Mutating a minibinder against HVO_1016

The target is the probable metalloprotease HVO_1016 from Haloferax volcanii.

Target sequence: MRLFRSREVVGIAADALDFALEASAETHPNEYMGLLRGEEARRVGVDRDGYVVTDVLIIPGTVSDPYSATVRNDLVPNDFHAVGSIHSHPNGVLRPSDADLDTFGSGRVHIIIGSPYGPDDWEAFDQSGEVRDLDVLDADLSDPESFFDFTQDDIDAELDR

Starting binder: MEREVEAVARLLRRGGEDAVLYIRPRDVDRFDELAERNGLEVVFTLRPRGRVRATVRRARRRR

Every structure and binding outcome here is predicted by computer modelling, not measured.

1. The first variant makes the mutations L11Y/A19I/V20W in the starting binder. Leu11, in helix 1, lies against target Phe150, Asp154, Ile155 and Glu158. In strand 1, Ala19 touches target Phe150, while Val20 pairs with that residue's backbone and touches target Phe148 and Thr151. The variant ranks worse, and the start remains the best design so far. No reliable pose emerges; the larger side chains may crowd the target's C-terminal tail.

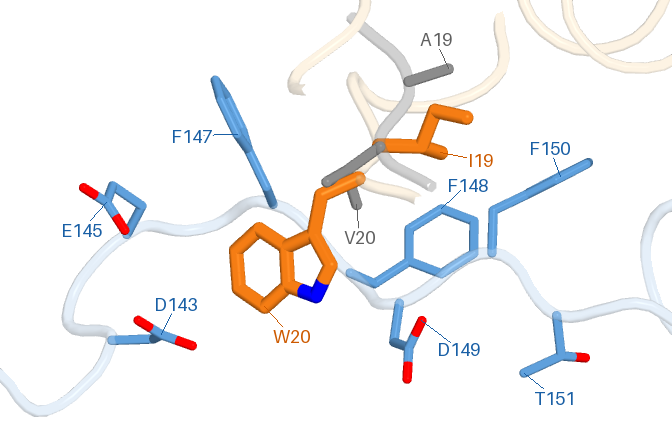
V20W and A19I near target Phe148, Phe150 and Thr151, with old side chains gray, new ones orange and target residues blue. These views use one predicted model apiece and draw its polar contacts as dashes; some don't hold up in repeat predictions, and the text doesn't count them.

2. L21F/T55V/A59V alters strand 1's Leu21, which touches target Ile155, strand 3's Thr55, which touches target Phe148, and Ala59, a loop residue without a lasting contact. The ranking hardly moves, so nothing is kept. Phe21 also reaches target Gln152, Val55 stays on Phe148, and Val59 remains free. These positions seem to tolerate the nonpolar replacements without profiting from them.

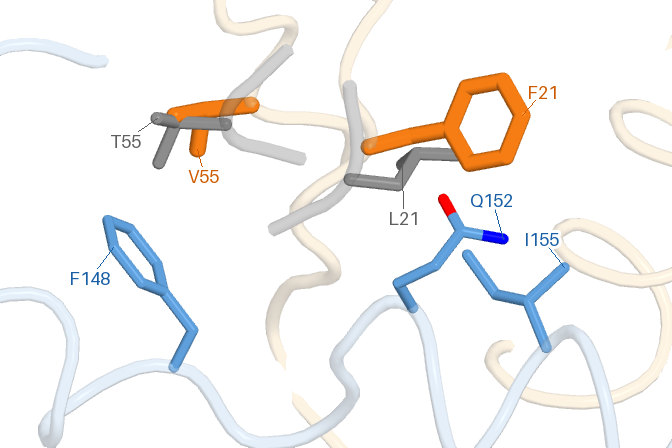
L21F and T55V with target Phe148, Gln152 and Ile155.

3. L21V/F44L/L46P changes Leu21, beside target Ile155, and part of strand 2. There Phe44 and Leu46 form backbone hydrogen bonds with target Ile58 and Val56, respectively. Phe44 also covers target Pro60, and Leu46 nestles among target Phe19, Ala20, Ala23 and Ile58. This variant ranks far worse and is dropped. Its pose is uncertain, but proline is a likely culprit, since it lacks the amide hydrogen used in strand pairing.

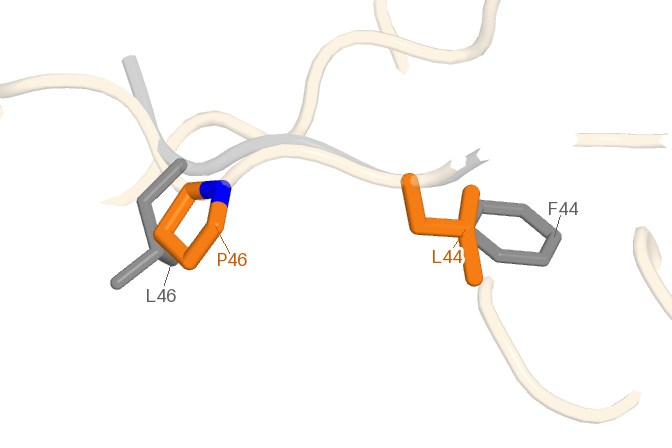
L46P and F44L, with the earlier binder overlaid on the new pose and no target residues drawn.

4. In D29Y/E41A/R47M, helix 2's Asp29 starts out hydrogen-bonded to the backbone of target Gly61. On strand 2, Glu41 has no regular partner, while Arg47 forms a salt bridge with target Asp55 and bonds to target Leu141's backbone. The modelled interaction probably gets weaker, and the variant is set aside. Tyr29 spreads over target Thr27, Asn30, Glu31, Pro60 and Gly61, and Met47 touches target Asp143. This packing may not repay the lost salt bridge.

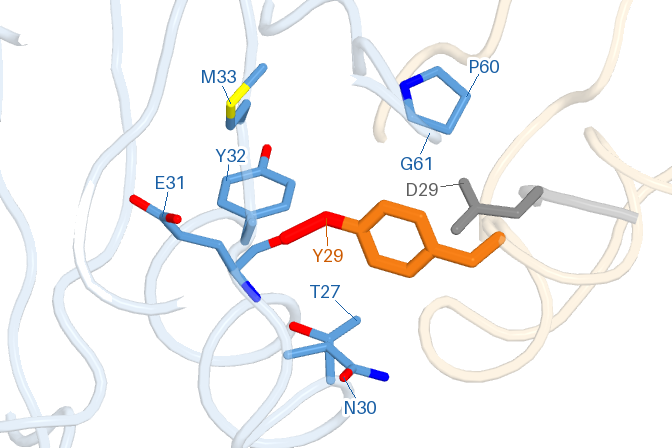
D29Y among target Thr27, Asn30, Glu31, Pro60 and Gly61.

5. Next comes D18M/L21T/P48W. Loop residue Asp18 touches target Phe148 and bonds to the backbone of target Asp149 and Phe150; Leu21 meets target Ile155, and strand 2's Pro48 meets target Phe19. The result ranks far worse and is discarded. The binder cannot be placed with confidence, perhaps because its hold on both the tail and the body of the target is disturbed.

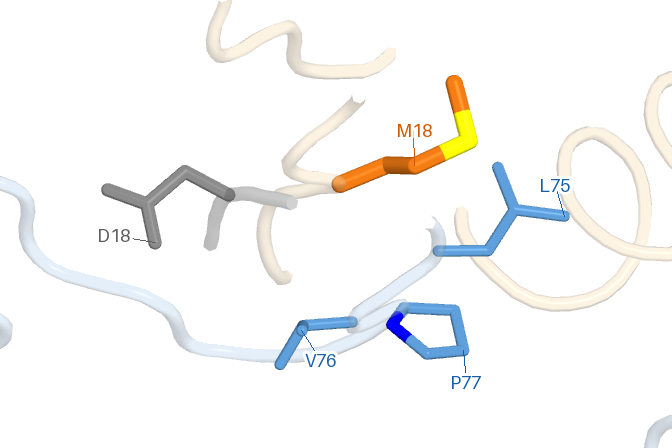
D18M near target Leu75, Val76 and Pro77, with the earlier binder overlaid on the new pose.

6. E4M/V8Y/Y22Q replaces helix 1's Glu4, which grazes the target's last helix, and Val8, which rests on target Ile155. It also replaces strand 1's Tyr22, hydrogen-bonded to target Glu145. The modelled interface deteriorates, so the start stays. Met4 meets target Leu159 and Tyr8 keeps Ile155, but Gln22 has no steady partner and the pose shifts. Either the lost bond or the bulk at position 8 could be responsible.

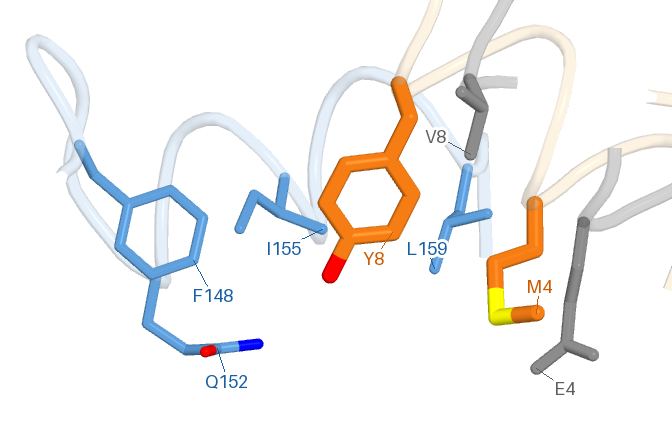
E4M and V8Y facing target Gln152, Ile155 and Leu159.

7. T45I/T55I exchanges strand 2's Thr45, next to target Asp55, and Thr55, next to target Phe148. The variant ranks about the same and is not adopted. Ile45 adds target Leu57 and Ile55 adds target Phe80, while binder Leu46 loses target Phe19 and Ala23. The gains and losses may cancel.

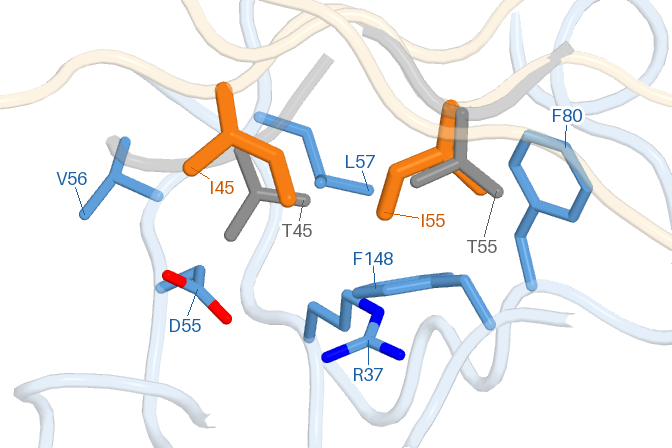
T45I and T55I with target Asp55, Leu57, Phe80 and Phe148.

8. L21I/V43E/R49G involves Leu21 on target Ile155, strand 2's Val43 on target Leu57 and Pro77, and loop residue Arg49, which has no lasting contact. It ranks better and becomes the best design so far. Ile21 adds target Gln152, Glu43 keeps Leu57, and Gly49 stays free. Later models of this design show Glu43 in a salt bridge with target Arg37, a possible benefit, though no single mutation can be credited.

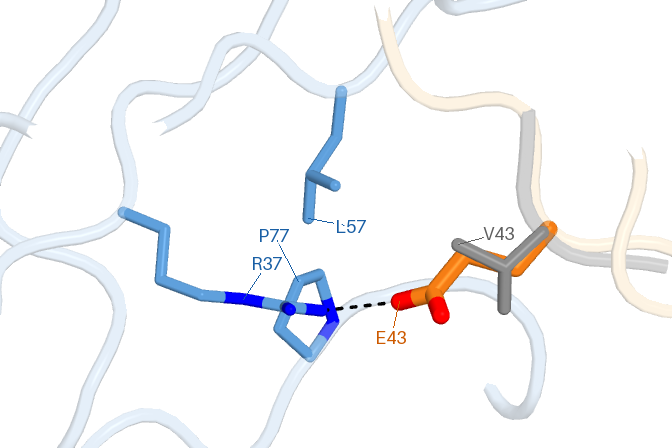
V43E beside target Arg37, Leu57 and Pro77.

9. V8W/T45F puts aromatic rings in place of Val8, on target Ile155, and Thr45, on target Asp55 and Leu57. The pair ranks far worse than variant 8 and is rejected. Without a dependable pose, crowding at these formerly small side chains is only a plausible explanation.

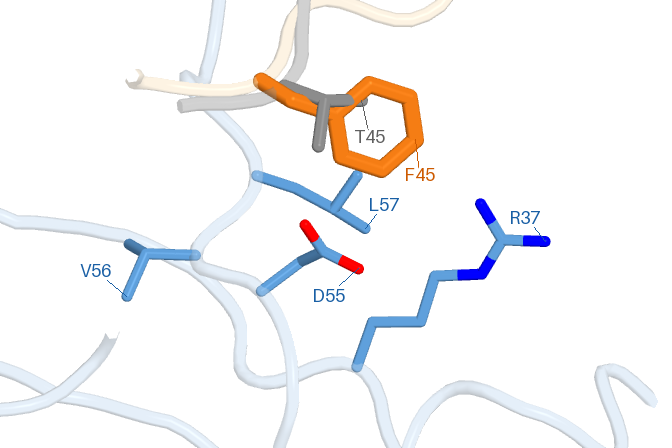
T45F near target Arg37, Asp55, Val56 and Leu57.

10. With E17R/P25I/R62P, the loop loses Glu17, whose backbone bonds to target Asp149, and helix 2 loses Pro25, which only brushes target Glu26. Arg62, near the binder's end, has no stable contact. The modelled interface improves, and all three mutations are carried forward. Arg17 adds a salt bridge to Asp149, and Ile25 settles against target Glu26, Thr27 and Tyr32. Charge complementarity and fuller packing could both contribute.

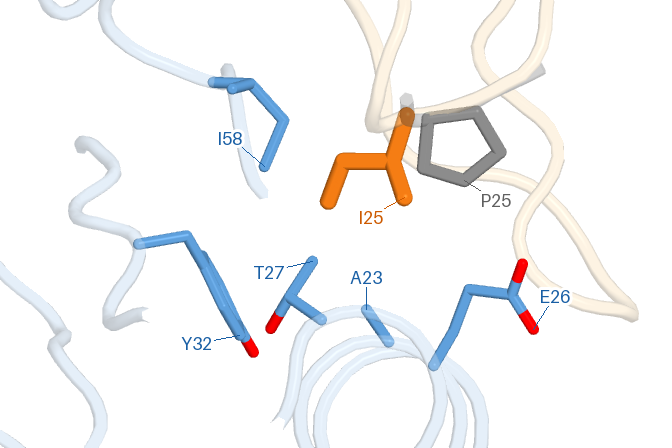
P25I among target Ala23, Glu26, Thr27, Tyr32 and Ile58.

11. D29E/D32H/E43V changes Asp29, bonded to target Gly61, and its helix 2 neighbour Asp32, which touches target Pro60 and pairs with target Arg72. Glu43 meets target Arg37 and Leu57. The ranking is essentially unchanged, so variant 10 stays. Glu29 keeps its bond, His32 hydrogen-bonds to Arg72, and Val43 touches target Leu75. A new salt bridge from binder Glu36 to Arg72 may help offset those lost.

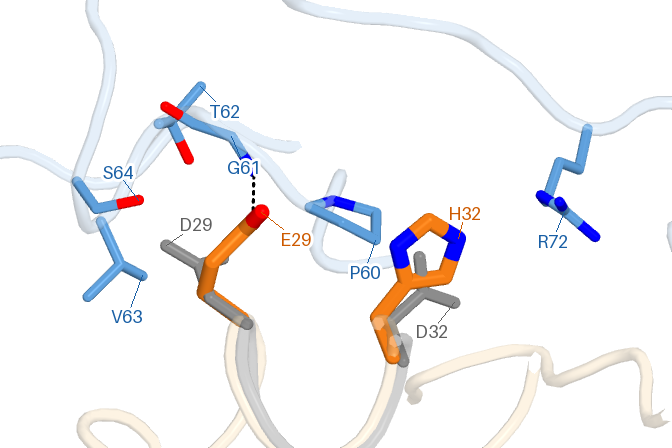
D29E and D32H with target Pro60, Gly61, Ser64 and Arg72.

12. V8W/E43D enlarges Val8, against target Ile155, and shortens Glu43, the partner of target Arg37 and Leu57. The modelled interaction gets much weaker, and neither mutation is kept. Trp8 still touches Ile155, but binder Ala7, Arg10 and Leu11 lose their packing against target Glu158, and Asp43 makes no salt bridge. Tryptophan may push the helices apart, which would fit the poorer ranking of every variant with an aromatic residue at position 8.

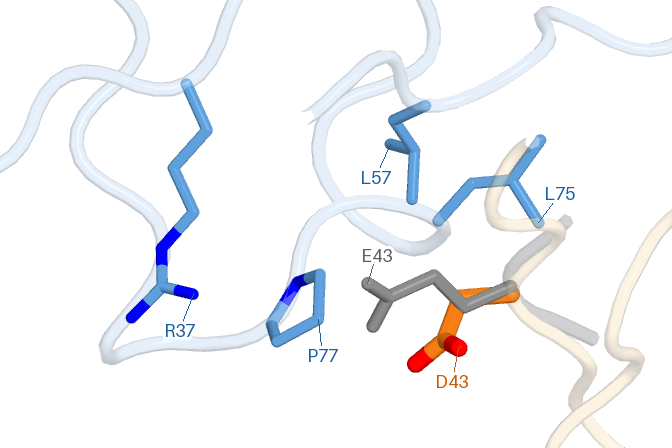
E43D near target Arg37, Leu57, Leu75 and Pro77.

13. D32H/T45I combines mutations seen in different variants. Beforehand, Asp32 contacts target Pro60 and Arg72, and Thr45 contacts target Asp55 and Leu57. The combination ranks better, making it the best design so far. His32 rests on Pro60 and Ile45 on Leu57, although the salt bridges to target Arg72 and Arg37 disappear. Isoleucine suits a strand and a nonpolar neighbour, but both mutations appeared in neutral variants, and the contacts do not explain why this pairing helps.

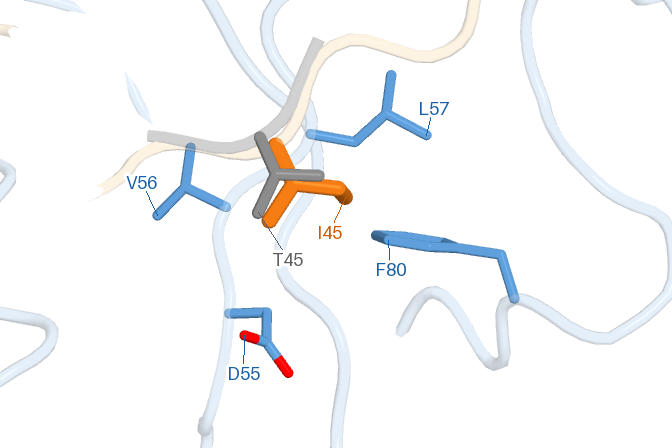
T45I beside target Asp55, Val56, Leu57 and Phe80.

14. A7W/L46V enlarges helix 1's Ala7, which faces target Glu158 and Leu159, and trims Leu46 in its pocket of target Phe19, Ala20, Ala23, Val56 and Ile58. The modelled interface deteriorates, leaving variant 13 in place. Trp7 adds target Ile155, but binder Arg10 loses its salt bridge to Glu158, and Val46 falls short of both target alanines. An underfilled pocket, a displaced helix or both may be the cause.

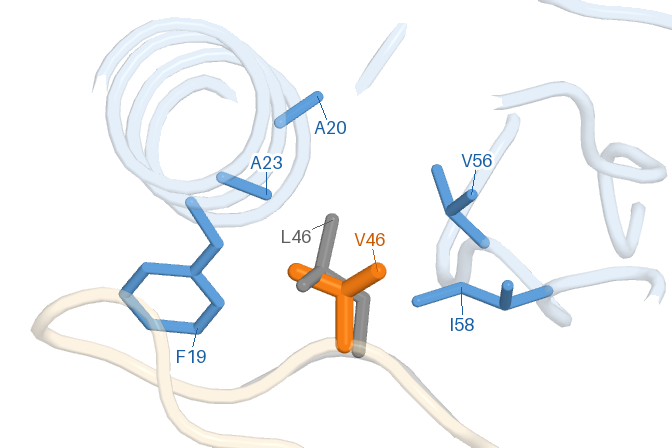
L46V among target Phe19, Ala20, Ala23, Val56 and Ile58.

15. V20Q/I45N/R53W alters each strand. Val20 lies on target Phe148 and Thr151, Ile45 lies on target Leu57, and Arg53 pairs with target Asp143 while touching Phe148. The variant ranks worse and is left behind. Gln20 keeps its backbone pairing but loses Thr151, while Asn45 and Trp53 scarcely reach the target. Lost packing and the missing salt bridge are both likely costs.

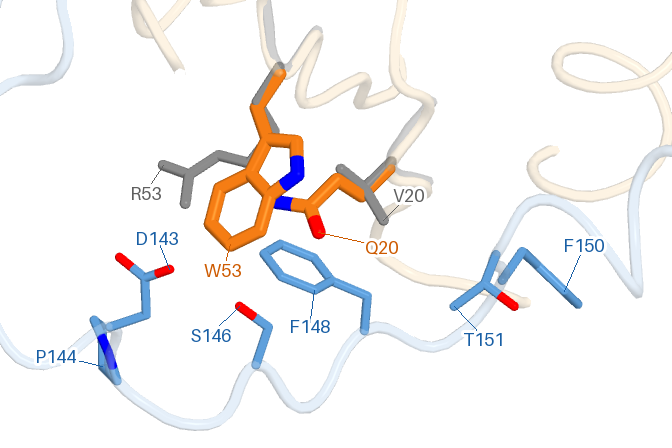
V20Q and R53W with target Asp143, Ser146, Phe148 and Thr151.

16. R17M/L46M/R53L replaces Arg17, backbone-bonded to target Asp149, Leu46 in its pocket, and Arg53, on target Asp143 and Phe148. The modelled interaction becomes far weaker, so these mutations are dropped. Met17 keeps the backbone bond, Met46 keeps the pocket and adds target Tyr32, and Leu53 touches only target Pro144. Binder Ile25 loses target Glu26 and Tyr32. Removing positive charges beside the acidic tail may hurt, and methionine may compete with Ile25 for space.

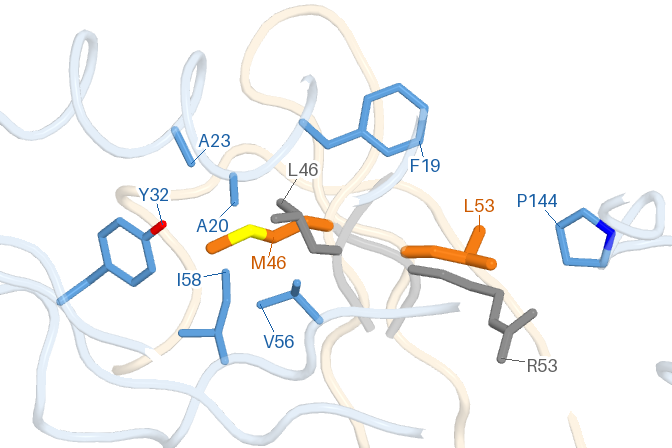
L46M and R53L with target Phe19, Tyr32, Val56, Ile58 and Pro144.

17. R3V/L46Y changes helix 1's Arg3, against target Leu159, and Leu46, which occupies the pocket and pairs with target Val56. It ranks far worse and is not kept. Val3 still touches Leu159. Tyr46 hydrogen-bonds to target Glu26 but loses target Ala20 and the backbone pairing, suggesting that its ring is too large to sit as leucine does.

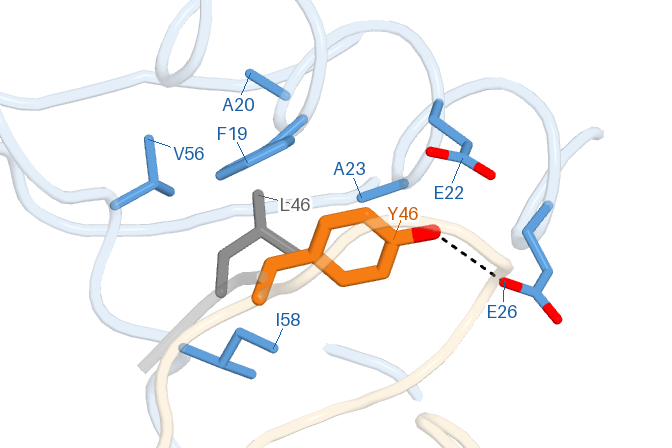
L46Y near target Phe19, Glu22, Ala23, Glu26 and Val56.

The best design overall is variant 13, which carries E17R/L21I/P25I/D32H/V43E/T45I/R49G/R62P. It ranks far better than the start, and its interface is predicted with confidence.

Final binder: MEREVEAVARLLRRGGRDAVIYIRIRDVDRFHELAERNGLEVEFILRPGGRVRATVRRARRPR

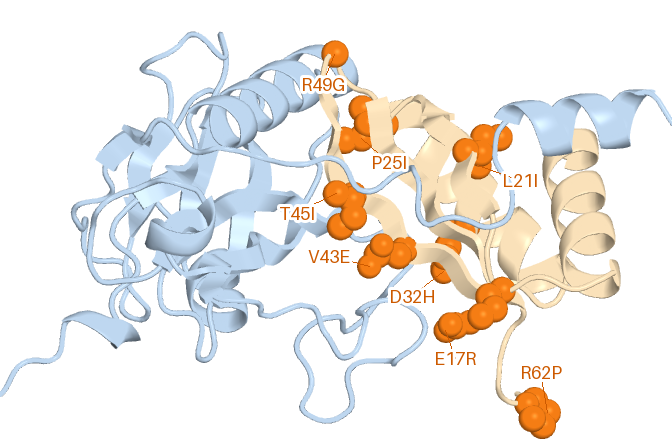
The whole final complex, with the target pale blue, the binder pale orange and side chains that differ from the start as orange spheres.

The predictions favor a binder that pairs its backbone with both the body and the tail of this target, though mutations always came in groups, so individual preferences are inferred. On the body, binder Phe44 and Leu46 pair with target Ile58 and Val56. Leucine appears to fit the pocket at position 46, as variants with proline, valine, methionine or tyrosine there all rank worse. Nearby, the favored design has branched nonpolar side chains at 25 and 45, against target Tyr32 and Leu57, and histidine at 32, against target Pro60.

Along the tail, the models favor compact binder residues at 7, 8, 19 and 20 and medium aliphatic ones at 11 and 21, around target Phe148, Phe150, Ile155 and Leu159. Binder arginines complement the target's acids: Arg10 and Arg14 meet Glu158, Arg53 meets Asp143, and, on the body, Arg47 meets Asp55. Binder Arg17 sits by target Asp149, though that salt bridge does not persist. The predictions argue against aromatic bulk on helix 1's contact face, proline where the strands pair, polar replacements at the nonpolar strand contacts, and removing arginines that form salt bridges.